# A minibinder against a DUF1566 domain-containing protein

The target was a DUF1566 domain-containing protein from Betaproteobacteria.

Target sequence: MPPITLDAIKAEHSRIGEMIAAFEAQASKPEAIHFPEALIEINPGEHYAGLIVGKDGEPSYHLILLPGQADDITWDKAKDWAKEAGGELPTRREQALLYANLKEQFEERWYWSGEINASAAEYAWSQTFYDGYQSYGHRSSKLRARAVRRLEIQ

Starting binder: MKKKFKLAEGEEGLEVEKRGNFLRSHANLEDEDGDFYMVSIVQHGDKVHVEIDTEAEDSDDEEPNQDALEAAIEYLEEALAR

Modelled complex:
């Protein structure tokens, strides 16, 4: 081992100082969100609704409105109907996006979401496409339904 | 004959939102046969919009369920009188 010199100590101290400055500069950089390029296949009768940004470490995904509509349907039957259509009932977040981007694909009526009211399980959430208002209705109510599918990013 | 209704969850079956000249009443109703309805009345300034979803008819009939609408209005009036 070569002997330790004051010059060698000074050189290491300066290097550590440069590393600290670089680290502090990196910590001030803006965050970035990366969305890779994707080819999104839209089948006949489908409509692209937009991007849902994932929360709490969940992946982001593309939302696609499926063709078809169920009328005068209870919530439980609407869930089954949506699966038979190849998708699911939308969440409330997804219904908000559908209202914003694809309102013309709906009538100004109530449509089931896939979400149970956590406070009262005999009720499920729904949205009117008149103005995007969301409220719950008894699961035996007869509303409309449409289905969505999700294309996960990554 | 007038069909009778009650709030499906008592007072919890009625939602009222009031802000300035905006007023929304949304009621979950149960009729005497045990069927459920969602009725919404939106007033914004001098504009009024009414939504009534019924069990039986999906028609483009211009006949709203008047008994459900009247019941929802009655509950809204009681809520606003407090």
């Amino acid at each position: 081992m070569p002997p330790i010199t004051l010059d060698a100590i000074k050189a290491e101290h300066s290097r550590i100082g440069e590393m600290i400055a670089a680290f502090e500069a990196q910590a001030s950089k803006p965050e970035a969100i990366h969305f890779p390029e994707a080819l999104i296949e839209i089948n006949p009768g489908e409509h692209y609704a937009g991007l849902i940004v994932g929360k709490d470490g969940e992946p982001s995904y593309h939302l696609i409105l499926l063709p078809g509509q169920a009328d005068d349907i209870t919530w439980d039957k609407a869930k089954d109907w949506a699966k038979e259509a190849g998708g699911e009932l939308p969440t409330r977040r997804e219904q908000a996006l559908l209202y914003a981007n694809l309102k013309e694909q709906f009538e100004e009526r109530w449509y089931w979401s896939g979400e149970i009211n956590a406070s009262a399980a005999e009720y499920a959430w729904s949205q009117t496409f008149y103005d995007g208002y969301q409220s719950y209705g008894h699961r035996s109510s007869k509303l409309r339904a449409r289905a969505v599918r999700r294309l996960e990013i990554q | 004959m007038k069909k009778k209704f009650k709030l499906a969850e008592g007072e919890e079956g009625l939602e009222v939102e009031k802000r300035g000249n905006f007023l929304r009443s949304h009621a979950n109703l149960e009729d005497e046969d045990g069927d459920f309805y969602m009725v919404s009345i939106v007033q914004h300034g001098d504009k009024v919009h009414v939504e009534i979803d019924t069990e039986a008819e999906d028609s483009d009939d211009e006949e709203p369920n008047q008994d459900a609408l009247e019941a929802a209005i009655e509950y809204l009036e009681e809520a606003l009188a407090r």

Every structure and binding outcome described here was predicted by computation, not measured.

## The binder's strands and the target's aromatic residues

In the first round, Asn28→Tyr was predicted to make the binder far less potent than the template, meaning the best design so far, here the starting sequence. Asn28, in the binder's third strand, had rested against target Tyr123 and hydrogen-bonded to the backbone of target Tyr136. The variant could not be placed reliably. A large ring probably could not fit where the compact amide had reached the backbone.

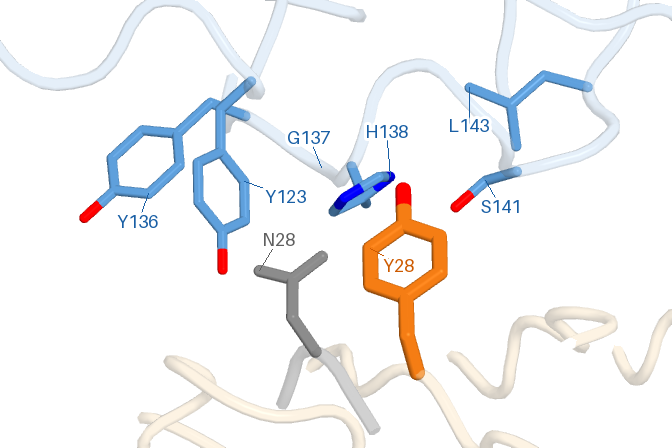
Asn28→Tyr, with the old side chain in gray, the new one in orange, and target residues including Tyr123, Tyr136 and His138 in blue. Each close-up shows one of several predicted models, with close polar atoms joined by dashes; the text goes by what most predictions agree on, which may be fewer bonds.

Round two paired Phe36→Gln with His49→Ile, and the prediction was sharply reduced binding. Phe36, in the fourth strand, had lain against target His138, and His49, in the fifth, against target Tyr130. No trustworthy complex emerged. Both replacements removed a ring that met a target ring, a plausible cost that could not be divided between them.

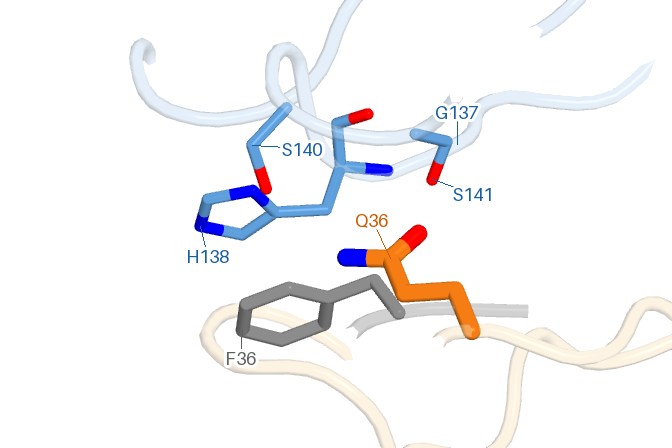
Phe36→Gln, with the variant laid onto the template's pose, near target His138, Ser140 and Ser141.

Relative to the template, Arg24→Trp with Phe36→Met made the modelled interaction much weaker in round three. Arg24, in the third strand, had formed a salt bridge with target Asp131 while leaning on target Tyr133. The variant's position was uncertain, but tryptophan could not supply that charge, nor methionine a flat face for target His138. Either loss might have been responsible.

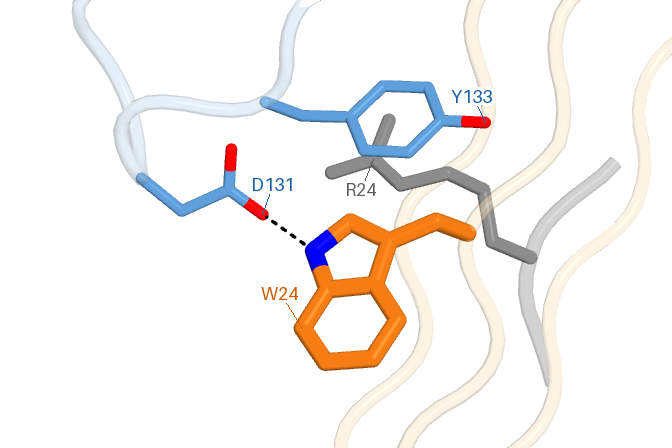
Arg24→Trp beside target Asp131 and Tyr133.

Round four, Glu15→Phe with Arg24→Leu, was computed to be a probable impairment. Glu15, in the second strand, had hydrogen-bonded to target Tyr133 and Ser135. Both new side chains settled against Tyr133, but those bonds and the bridge to target Asp131 were gone. Although the binder's Glu12 gained contacts, nonpolar packing seemed a poor substitute for the polar pairings.

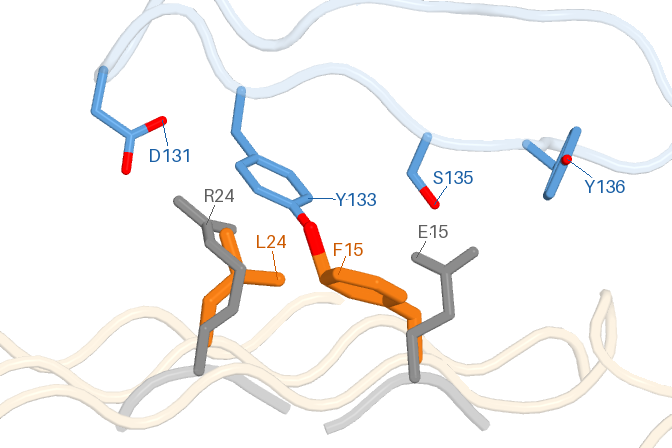
Arg24→Leu and Glu15→Phe with target Asp131, Tyr133, Ser135 and Tyr136.

## The binder's loops and fifth strand

In round five, Ala8→Met with His49→Ala left the predicted stability of the complex about the same, and neither was kept. Loop residue Ala8 had only grazed target Tyr123, whereas methionine lay against both Tyr123 and target His138. Alanine at position 49 still reached target Tyr130. Either the histidine ring was dispensable, or gains elsewhere offset its loss.

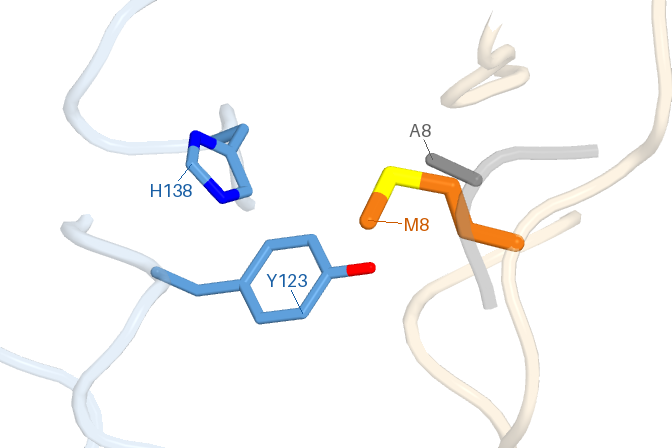
Ala8→Met with target Tyr123 and His138.

The Ala56→Tyr variant of round six was predicted to be detrimental. Ala56, in a binder loop, had made glancing contact with target Asp72, and tyrosine found no lasting partner. The larger side chain added nothing to the interface, but the contacts did not explain why it did harm.

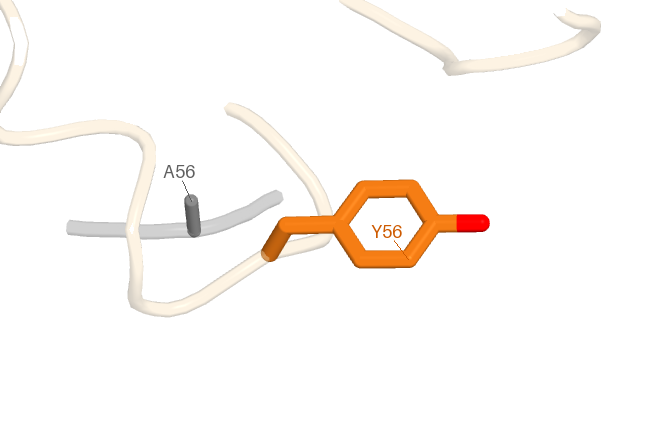
Ala56→Tyr, with the old binder laid onto the new pose and no target residue near enough to draw.

Round seven combined Ala8→Arg with Glu51→Lys, which was expected to leave the binder far less potent than the template. Ala8 had scarcely engaged the target, while Glu51, in the fifth strand, had touched and hydrogen-bonded to target Thr128. The variant had no dependable placement. Both replacements added positive charge, perhaps unwelcome on a surface bearing target Arg109, but their effects were not separated.

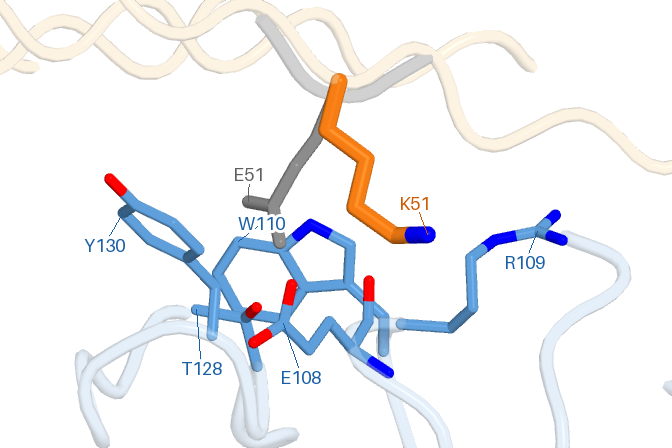
Glu51→Lys, with the variant laid onto the template's pose, near target Arg109, Trp110 and Thr128.

## Around target Asp131, Tyr133 and Trp110

Round eight tried Glu15→Ala with Arg24→Lys, and the prediction was reduced binding. Lysine preserved the bridge to target Asp131 and the contact with target Tyr133. Alanine merely brushed Tyr133 and gave up the hydrogen bonds to it and to target Ser135. Those bonds were the more visible loss, although lysine might also have been an imperfect stand-in for arginine.

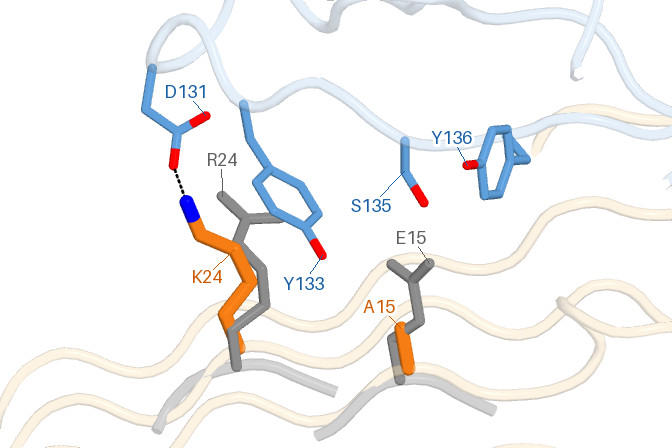
Arg24→Lys and Glu15→Ala with target Asp131, Tyr133 and Ser135.

Against the template, still the starting design, Met38→Gln made the computed interaction far weaker in round nine. From the fourth strand, Met38 had nestled among target Trp110, Gly137 and Leu143. No reliable arrangement was found with glutamine. Because the two side chains are similar in length, the likely cause was polarity: an amide gives up favorable contacts with water to enter such a nonpolar patch.

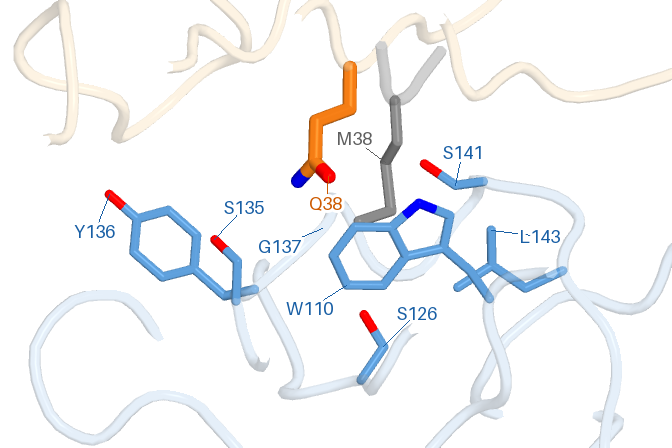
Met38→Gln, with the variant laid onto the template's pose, among target Trp110, Gly137 and Leu143.

Round ten, Arg24→Lys with His44→Lys, was modelled as a probable improvement and became the template. Lys24 retained the contacts with target Asp131 and Tyr133. His44, in the fourth strand, had lacked a steady partner, whereas Lys44 just reached Asp131, suggesting a benefit from a second positive charge near that carboxylate. Elsewhere, the binder's Glu12 gained a hydrogen bond to target Asn117 and contacts with target Tyr123 and Tyr136.

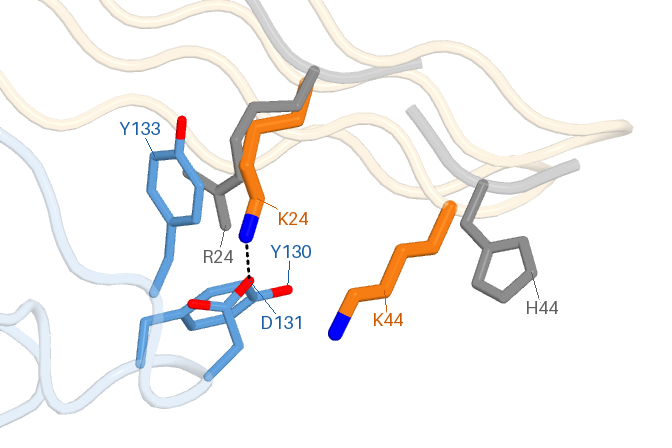
Arg24→Lys and His44→Lys with target Tyr130, Asp131 and Tyr133.

## The binder's glutamates

In round eleven, Glu12→Thr with Glu15→Asp destabilized the predicted complex relative to the new template. Threonine at loop position 12 stayed against target Tyr136 but lost target Asn117 and Tyr123. Aspartate at position 15 kept the hydrogen bond to target Tyr133 but not the one to target Ser135. Both side chains were shorter than glutamate, so lost reach was a reasonable explanation.

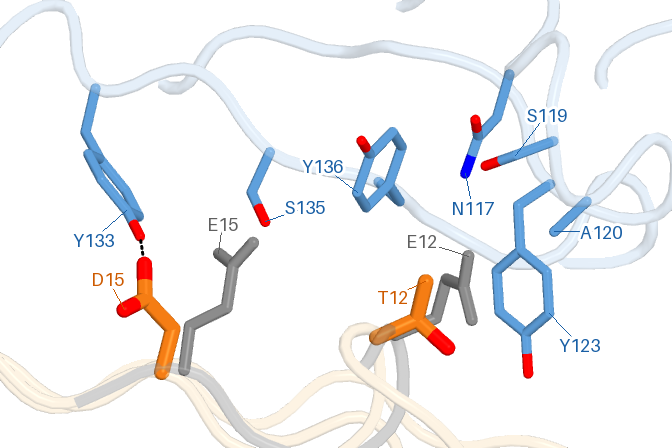
Glu12→Thr and Glu15→Asp with target Asn117, Tyr123, Tyr133, Ser135 and Tyr136.

Round twelve tested Glu51→Lys alone, and the computed verdict was severely detrimental. In this template, Glu51 lay against target Arg109 and Trp110 and hydrogen-bonded to both the backbone and the side chain of Trp110. The variant could not be positioned with confidence. Lysine cannot accept hydrogen bonds and would probably be repelled by Arg109, so this replacement could have sufficed to spoil round seven as well.

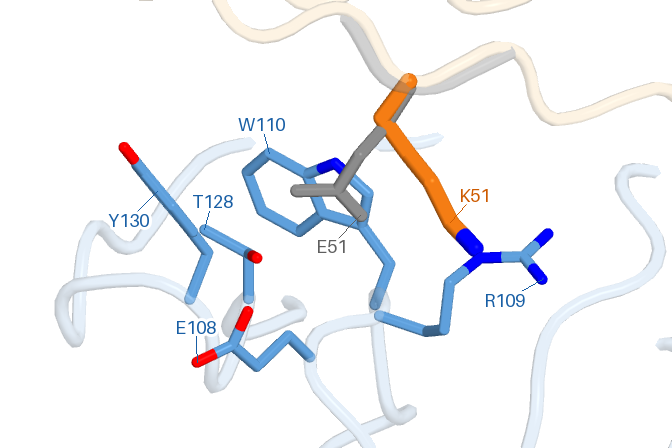
Glu51→Lys, with the variant laid onto the template's pose, beside target Glu108, Arg109 and Trp110.

Glu12→Arg with Glu57→His, in round thirteen, was predicted to render the binder much less potent. Arginine kept only a faint touch on target Tyr136, losing target Asn117 and Tyr123. Glu57, in another binder loop, had formed a salt bridge with target Lys142, and histidine held no steady contact. Two loop attachments thus weakened together, and either could have mattered.

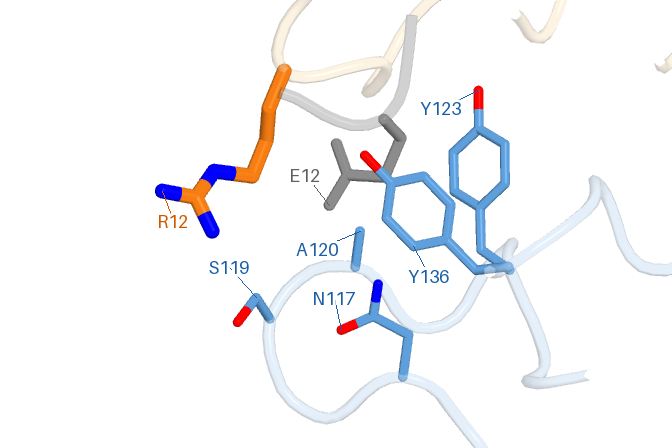
Glu12→Arg with target Asn117, Tyr123 and Tyr136.

## The positions facing target Asp131

In round fourteen, Lys24→Arg made the modelled interaction far stronger, and the variant became the template. Position 24 kept the same partners, target Asp131 and Tyr133, but the binder's Lys44 now also formed a salt bridge with Asp131, and its Glu51 formed one with target Arg109. Arginine's broad, flat guanidinium group may have held Asp131 where both cations could reach it. This design differed from the start only by His44→Lys, which isolated the value of that replacement.

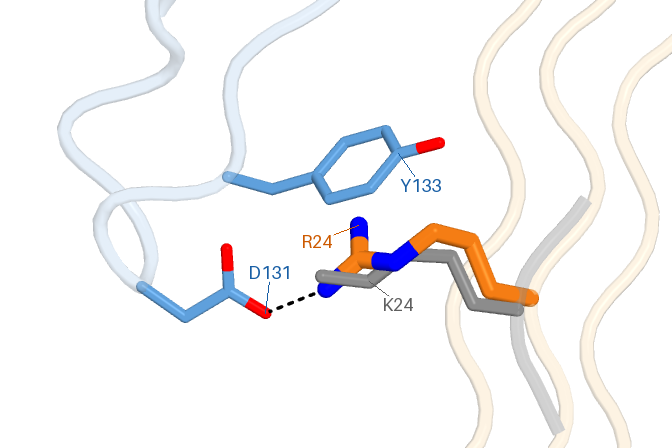
Lys24→Arg with target Asp131 and Tyr133.

Round fifteen examined Lys44→Ala, which was predicted to reduce binding greatly. Alanine lost the salt bridge with target Asp131 and made no lasting contact, and the binder's Glu12 also let go of target Asn117, Tyr123 and Tyr136. Since histidine and alanine both fared worse than lysine, position 44 appeared to benefit from a full positive charge on a long side chain.

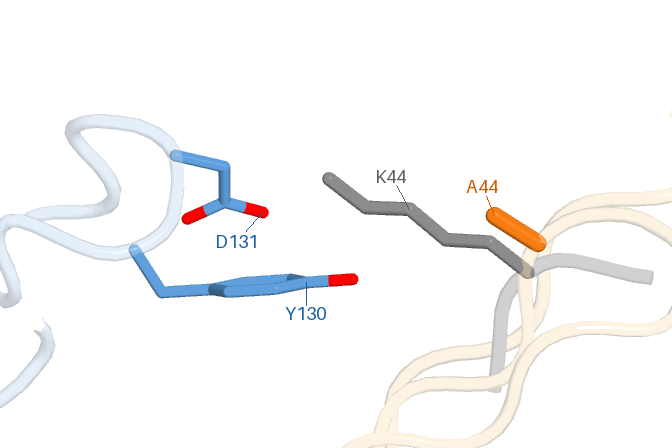
Lys44→Ala near target Tyr130 and Asp131.

## Around target Leu143 and Tyr136

Round sixteen, Phe36→Gly with Asp53→Thr, was computed to be a large impairment. Glycine abandoned the contact with target His138. In the fifth strand, threonine stayed against target Leu143 but lost the salt bridge that Asp53 had made with target Arg109. Every variant lacking Phe36 had fared very poorly, which suggested that its ring mattered, although it was never replaced alone.

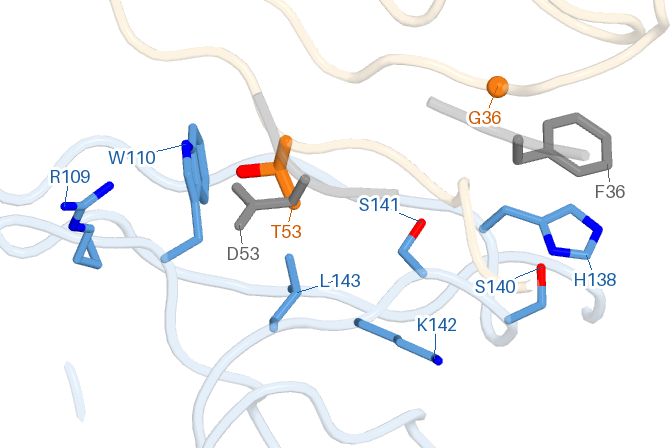
Asp53→Thr and Phe36→Gly with target Arg109, His138 and Leu143.

In round seventeen, His26→Val with Asp53→Asn left the predicted complex about as stable as before, and the template stood. His26, in the third strand, had touched target Trp110, Tyr133 and Ser135 and hydrogen-bonded to the backbone of target Tyr136; valine kept only Trp110. Asparagine retained target Leu143 without the bridge to target Arg109. The contacts did not readily explain this tolerance, though a new hydrogen bond from the binder's Ser40 to Trp110, or valine's preference for strands, may have compensated.

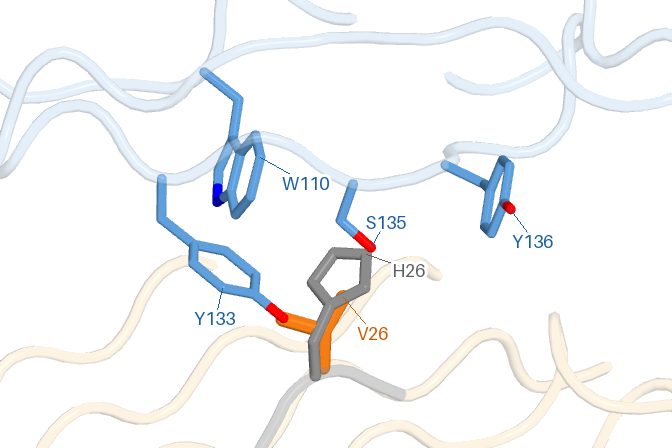
His26→Val with target Trp110, Tyr133, Ser135 and Tyr136.

The variant of round eighteen, Glu9→Leu with Asp53→Asn, was predicted to be beneficial, and both replacements were kept. Loop residue Glu9 had no steady partner in the template, whereas leucine lay against target Tyr123 and Tyr136. The binder's Glu12 gave up its contacts with those rings and target Asn117 but gained a backbone hydrogen bond with Tyr136. Asn53 remained on target Leu143 and exchanged the bridge to target Arg109 for a hydrogen bond to the backbone of target Lys142. Nonpolar cover for the tyrosines and the new backbone bond were both plausible gains, but neither replacement was tested alone.

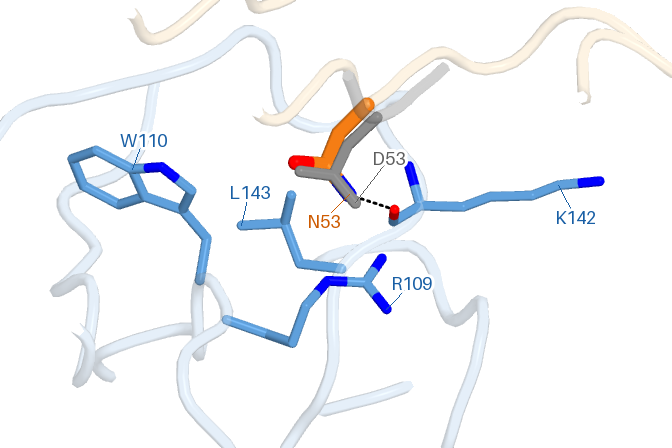
Asp53→Asn with target Arg109, Trp110, Lys142 and Leu143.

## The interface as a whole

The best design of the series carried Glu9→Leu, His44→Lys and Asp53→Asn. It was predicted to bind far better than the start, with a confidently modelled interface.

Final binder: MKKKFKLALGEEGLEVEKRGNFLRSHANLEDEDGDFYMVSIVQKGDKVHVEINTEAEDSDDEEPNQDALEAAIEYLEEALAR

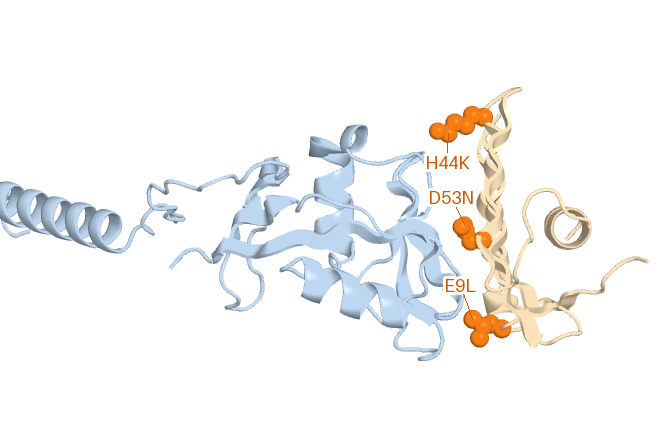
The whole final complex, with the target in pale blue, the binder in pale orange, and the side chains that differ from the start as orange spheres.

The predictions favored a nonpolar contact patch accompanied by well-matched polar groups. Single replacements gave the firmest evidence: methionine at binder position 38 against target Trp110 and Leu143, a compact asparagine at 28 for the backbone of target Tyr136, and glutamate at 51 beside target Arg109 and Trp110. Near target Asp131, they favored arginine at 24 and lysine at 44, although the lysine's salt bridge was not among the final model's contacts.

Paired replacements pointed more tentatively to an aromatic ring at binder position 36 for target His138, glutamate at 15 to span target Tyr133 and Ser135, and glutamates at 12 and 57. Leucine at 9, over the target's tyrosines, was favored together with asparagine at 53. Positions 8, 26 and 49 tolerated change in some combinations.

The changes to avoid, by these predictions, were a bulky ring at binder position 28 or 56, a polar amide at 38, a positive charge at 51, loss of positive charge near target Asp131, and probably shortening the glutamates at 12 and 15.